Recognition of a bacterial CHC2 zinc finger domain by an antibody Fv

This site on a bacterial CHC2 zinc finger domain-containing protein posed a problem of mixed chemistry. Its helices and loops set carboxylates beside arginines, with histidines and hydrophobic side chains among them, so a binder had to accommodate opposite charges while covering nonpolar surface.

Target sequence: KSPIEEIIGEHVQLRNSGGGNLKGICPFHDEKSPSLSVSPPRGLYYCFGCQAGGDVTRFLRDIEHLDFSEAVERLASRANITLR

Starting Fv: VH: DVQLQESGPSLVKPSQTLSLTCSVTGDSVTSSDWSWIRKFPGNRLEYMGYVSYRGRTGYNPSLKSRISITRDTSKNQYYLDLNSVTTEDTATYYCANLSRYYWGQGTLVTVSA VL: DIVLTQSPATLSVTPGNSVSLSCRASQSVAYSLHWYQQKSHESPRLLIKYISTRHSGIPSRFSGSGSGTDFTLSINSVETEDFGMYFCQQRLNRMYTFGGGTKLEIK

All structures and outcomes were computed, and none was confirmed by experiment. Binder residues are marked HC (heavy chain) or LC (light chain) and numbered sequentially along each chain; unmarked residues are the target's. Each variant was compared with the reference, the best design up to that point.

(1) HC Tyr50→His with HC Ser99→Gly likely disfavored complex formation. HC Tyr50 had rested against His65, while HC Ser99 had hydrogen-bonded to that residue's backbone and touched Leu66. The variant could not be placed reliably, leaving its new contacts unknown.

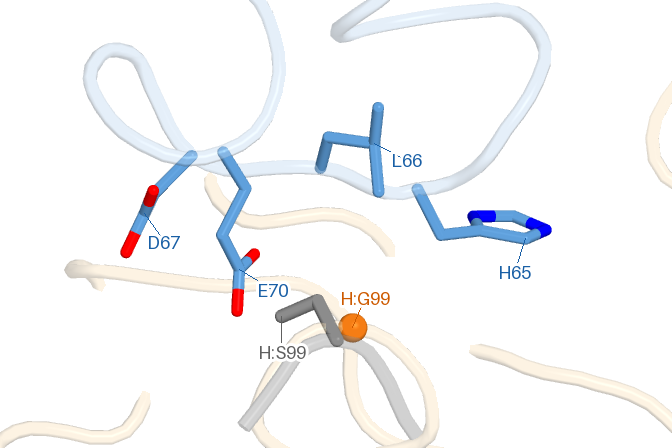
HC Ser99→Gly overlaid on the reference pose near His65 and Leu66, with the old side chain gray, the new orange and target residues blue. In every panel, a dashed line is a polar contact in that particular model; the text counts only contacts that most of the models share.

(2) Carrying HC Tyr53→Lys and LC Asn93→His, the binder formed a weaker predicted interaction than the reference, with an uncertain pose. The tyrosine had hydrogen-bonded to Arg58 and Asp62, and the asparagine to the His11 backbone. Lysine might have been repelled by Arg58, though neither substitution was isolated.

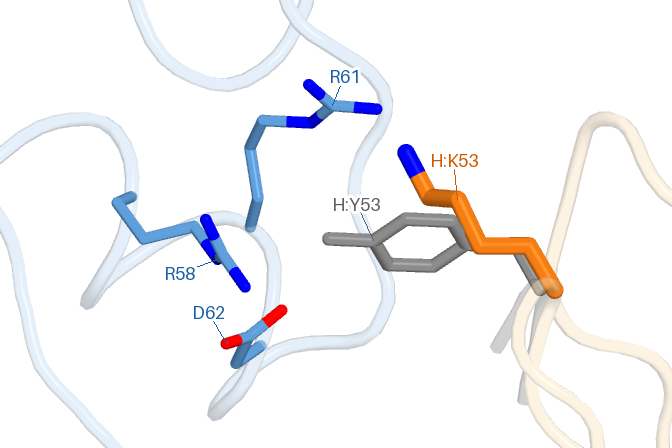
HC Tyr53→Lys overlaid on the reference pose near Arg58, Arg61 and Asp62.

(3) HC Tyr50→His with HC Ser99→Leu disfavored modelled binding, and no dependable pose emerged. Both positions had bordered His65, where a smaller ring might have covered less surface and leucine might have crowded the backbone.

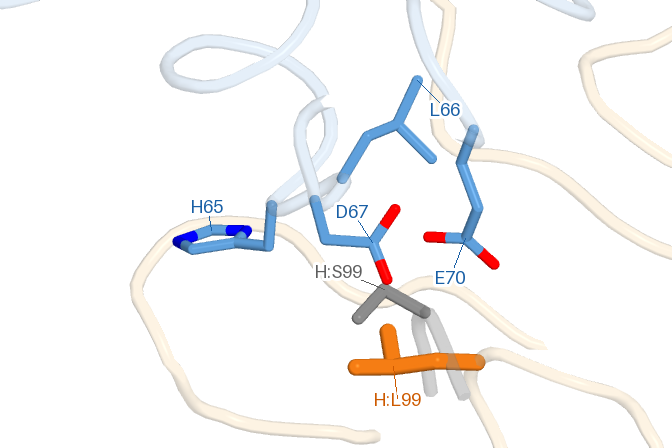
HC Ser99→Leu beside His65, Leu66, Asp67 and Glu70.

(4) Predicted binding dropped given HC Tyr101→Arg and LC Tyr50→Ile. HC Tyr101 had only grazed Glu70, but LC Tyr50 had hydrogen-bonded to Glu64 and lain against Arg74. Isoleucine lacks both hydroxyl and ring, a plausible cost that the unresolved pose could not confirm.

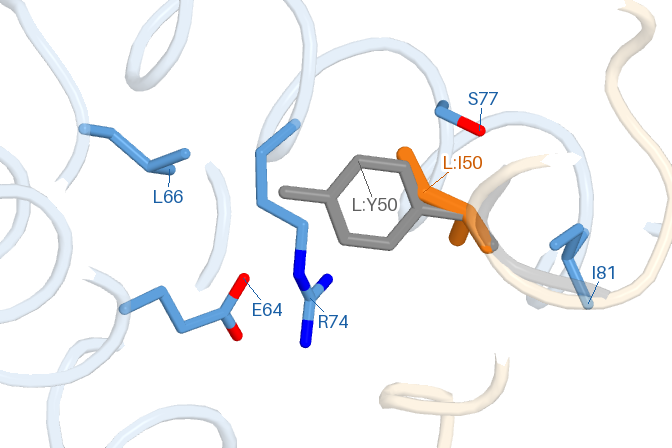
LC Tyr50→Ile overlaid on the reference pose near Glu64 and Arg74.

(5) LC Tyr31→Arg with LC Tyr96→Met was expected to lower affinity. These tyrosines had covered Ile81 and His65, respectively, and the second had also hydrogen-bonded to the Glu64 backbone, which methionine's side chain could not replicate. The resulting geometry was uncertain.

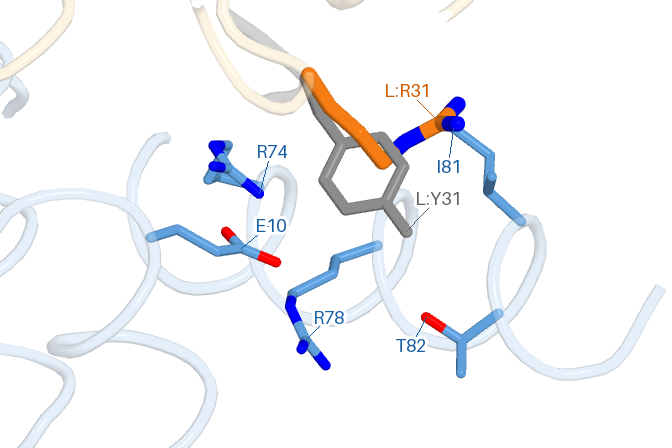
LC Tyr31→Arg overlaid on the reference pose near Arg78 and Ile81.

(6) LC Tyr31→Lys alone likely disfavored complex formation and left the pose in doubt. As in variant 5, a cation replaced the ring against Ile81, suggesting that this hydrophobic spot near Arg74 and Arg78 suited a neutral aromatic better.

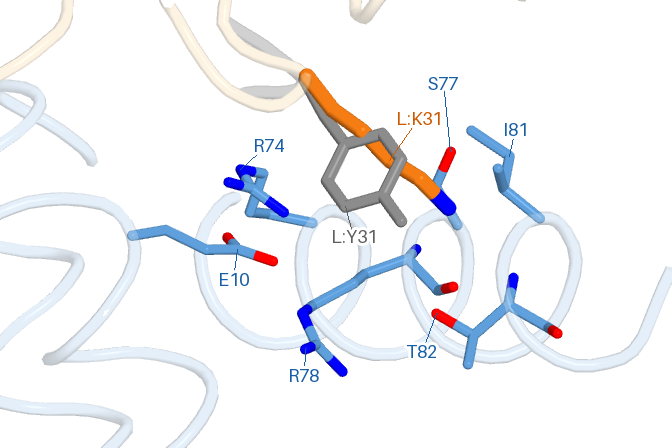
LC Tyr31→Lys overlaid on the reference pose near Arg74, Arg78 and Ile81.

(7) With LC Ser32→Met, the computed interaction was weaker than the reference's. Serine had hydrogen-bonded to Glu64. Methionine offered no donor and needed more room, although no trustworthy structure showed which mattered.

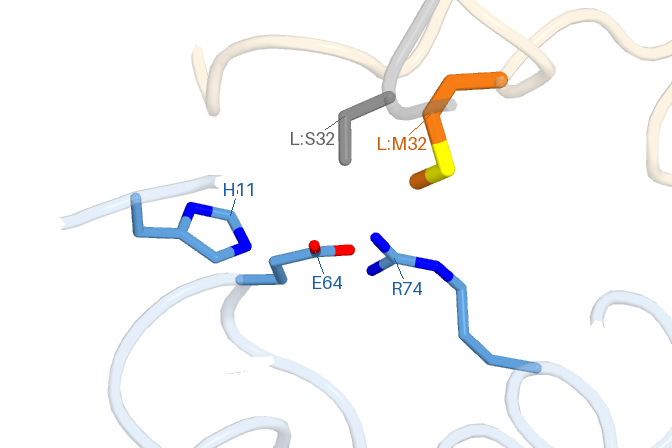
LC Ser32→Met beside His11, Glu64 and Arg74.

(8) HC Tyr50→Thr with HC Ser99→Leu disfavored predicted binding and gave no settled arrangement. Like variants 1 and 3, it removed a tyrosine from His65 while altering the serine at the His65 backbone, so the two effects remained entangled.

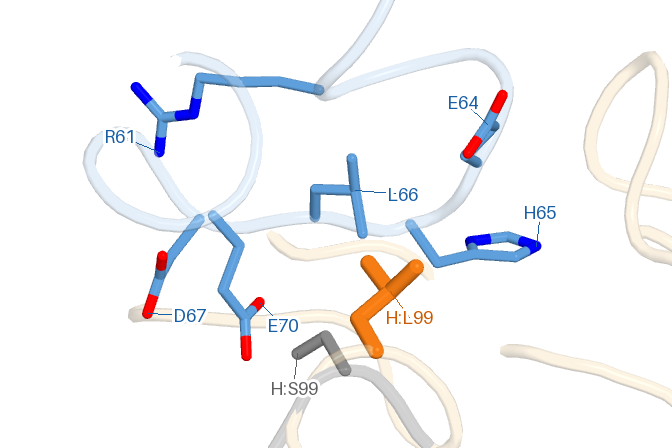
HC Ser99→Leu overlaid on the reference pose near His65 and Leu66.

(9) Modelled binding fell given HC Arg54→Gln and LC Lys49→Asn. The first removed a positive charge near Arg58, and the second removed the salt-bridge partner of Glu73. The lost ion pair may have outweighed any relief of repulsion, but the pose was unreliable.

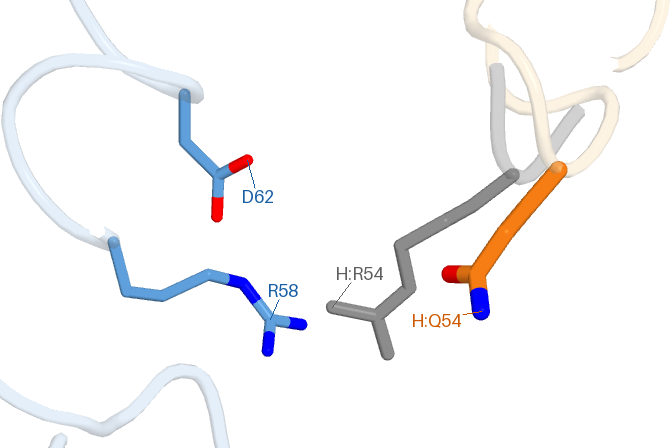
HC Arg54→Gln overlaid on the reference pose near Arg58 and Asp62.

(10) LC Arg91→Lys was expected to lower affinity, and the complex became poorly defined. The arginine had made only marginal contact with Ile63 and Glu64, and lysine kept its charge, so the contacts did not explain the result.

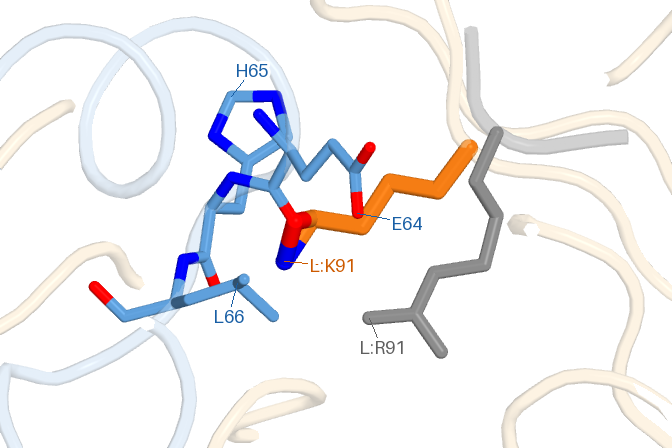
LC Arg91→Lys beside Glu64, His65 and Leu66.

(11) LC Leu92→Glu likely disfavored complex formation. Leucine had leaned on His11 and hydrogen-bonded to it through the main chain. Glutamate perhaps weakened that packing and brought a like charge near Glu10, though its placement was uncertain.

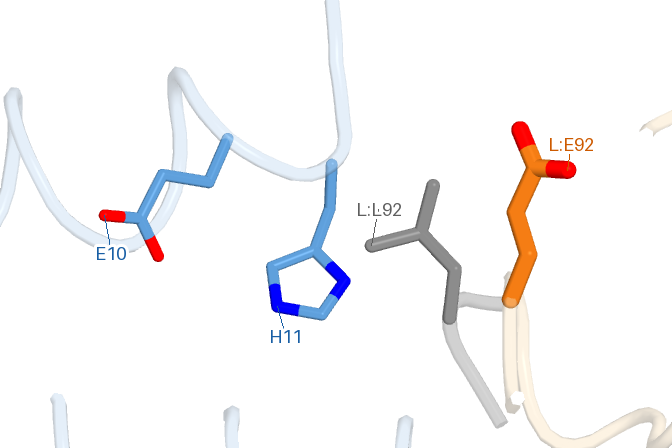
LC Leu92→Glu overlaid on the reference pose near Glu10 and His11.

(12) Carrying HC Ser99→Asn and LC Arg94→Glu, the binder had a weaker predicted interaction and no clear pose. The serine had adjoined His65 and Leu66. The arginine had lain across Phe28, Asp62, Ile63 and His65 and hydrogen-bonded to the Phe28 backbone; a carboxylate plausibly suited this partly hydrophobic, partly acidic patch poorly.

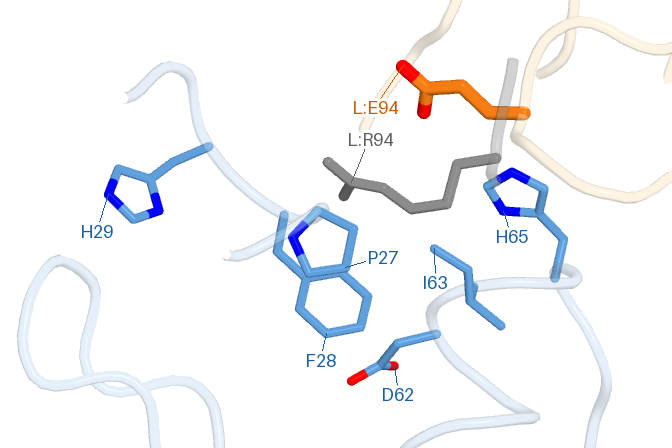
LC Arg94→Glu beside Phe28, Asp62, Ile63 and His65.

(13) LC Tyr50→Lys with LC Leu92→Trp disfavored computed binding, with no credible placement. Lysine put a cation where a ring had met Arg74 and bonded to Glu64, while tryptophan added bulk at His11. Either could have been responsible.

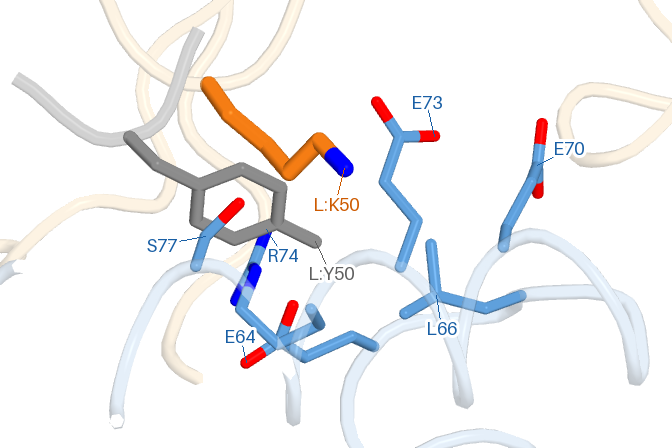
LC Tyr50→Lys beside Glu64, Glu73 and Arg74.

(14) Predicted binding dropped given HC Asp33→Gln. Aspartate had both touched and hydrogen-bonded to His65. The variant's structure was doubtful, but a short carboxylate presumably matched the imidazole better than a longer, neutral amide.

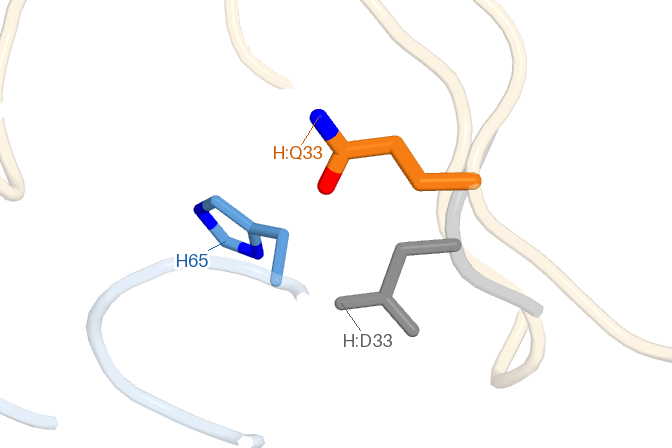
HC Asp33→Gln beside His65.

(15) HC Ser99→Ala with LC Tyr31→Lys was expected to lower affinity and yielded no firm pose. The substitutions removed a hydroxyl near His65 and the ring on Ile81. Because the lysine alone had been unfavorable in variant 6, the alanine could not be judged.

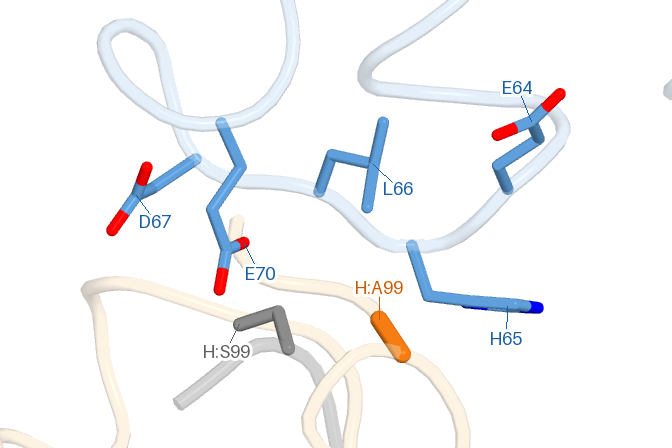
HC Ser99→Ala beside His65, Leu66, Asp67 and Glu70.

(16) HC Arg100→Lys with LC Arg94→Leu likely favored complex formation by a wide margin, and this variant became the reference. Leucine kept the packing on Phe28, Ile63 and His65 without the hydrogen bonds made at that position before. Lysine only brushed Asp67 and Glu70, whereas arginine had formed a salt bridge with Asp67.

Elsewhere, HC Tyr47 gained a hydrogen bond to His65, and HC Tyr53 traded its bonds to Arg58 and Asp62 for packing on Arg61. LC Tyr50 settled against Glu64 as LC Ser32 lost its bond there. An uncharged side chain on the hydrophobic patch may have allowed a better fit, but neither substitution could be credited separately.

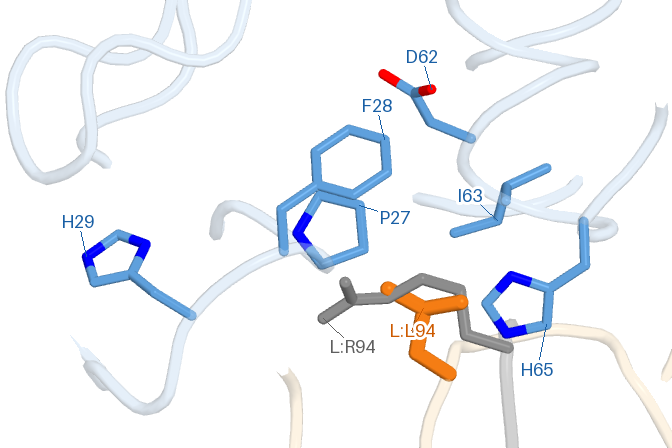
LC Arg94→Leu beside Phe28, Asp62, Ile63 and His65.

(17) With HC Ser99→Ala added, the predicted interaction was far stronger than the reference's, and the substitution was carried forward. Serine had hydrogen-bonded to Glu70 and the His65 backbone and touched Leu66. Alanine gave up the Glu70 bond, bonded to His65 backbone to backbone, and nestled against both Leu66 and Asp67. A methyl group apparently fitted this spot well, which suggested that the lysine had caused the loss in variant 15, although the backgrounds differed.

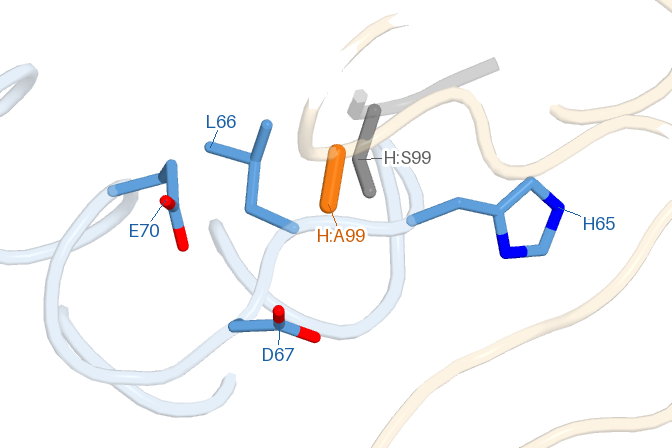
HC Ser99→Ala beside His65, Leu66, Asp67 and Glu70.

(18) HC Ser31→Asp with HC Ser32→Ile strongly disfavored predicted binding. HC Ser31 had skimmed Arg61 and Asp67, and the aspartate gained a main-chain hydrogen bond to Arg61. However, isoleucine made no lasting target contact where HC Ser32 had hydrogen-bonded to Asp67, and HC Ala99 also lost touch with Asp67. Weakened recognition of that carboxylate probably outweighed the new bond.

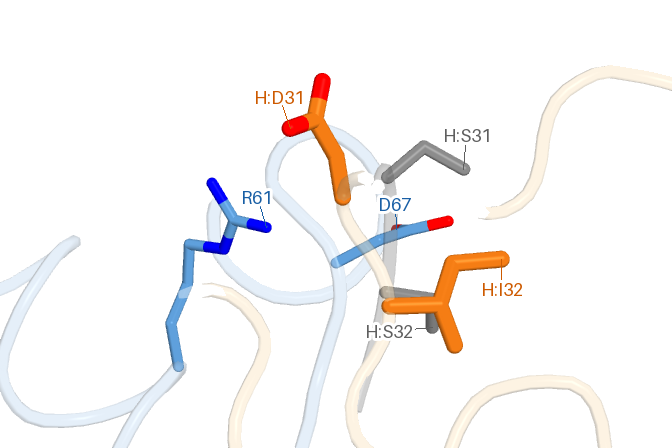
HC Ser31→Asp and HC Ser32→Ile beside Arg61 and Asp67.

The best design was variant 17, combining HC Ser99→Ala, HC Arg100→Lys and LC Arg94→Leu. It was predicted to bind far better than the starting Fv, with a confidently modelled interface in which HC Lys100 formed salt bridges with Asp67 and Glu70.

Final Fv: VH: DVQLQESGPSLVKPSQTLSLTCSVTGDSVTSSDWSWIRKFPGNRLEYMGYVSYRGRTGYNPSLKSRISITRDTSKNQYYLDLNSVTTEDTATYYCANLAKYYWGQGTLVTVSA VL: DIVLTQSPATLSVTPGNSVSLSCRASQSVAYSLHWYQQKSHESPRLLIKYISTRHSGIPSRFSGSGSGTDFTLSINSVETEDFGMYFCQQRLNLMYTFGGGTKLEIK

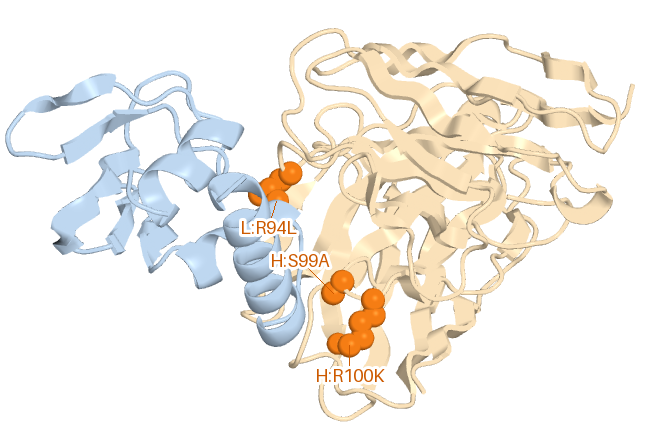
The final complex, with the target pale blue, the binder pale orange and side chains differing from the start as orange spheres.

Overall, the predictions favored enclosing His65 with a short carboxylate at HC 33, tyrosines at HC 47, HC 50 and LC 96, and a small alanine at HC 99 that bonded through its backbone. The best design supplied leucines at LC 94 for Phe28 and Ile63 and at LC 92 for His11. It met Asp67 and Glu70 with a cation at HC 100, Asp67 also with a hydroxyl at HC 32, and Glu64 with LC Tyr50 and LC Arg91. Tyrosines at HC 53, LC 31 and LC 50 lay against the target's arginines.

Single substitutions argued against lysine at LC 31 or LC 91, methionine at LC 32, glutamate at LC 92 and glutamine at HC 33. Paired substitutions cautioned, less decisively, against removing the other interface tyrosines, enlarging HC 99, placing an acid at LC 94 or losing the hydroxyl at HC 32.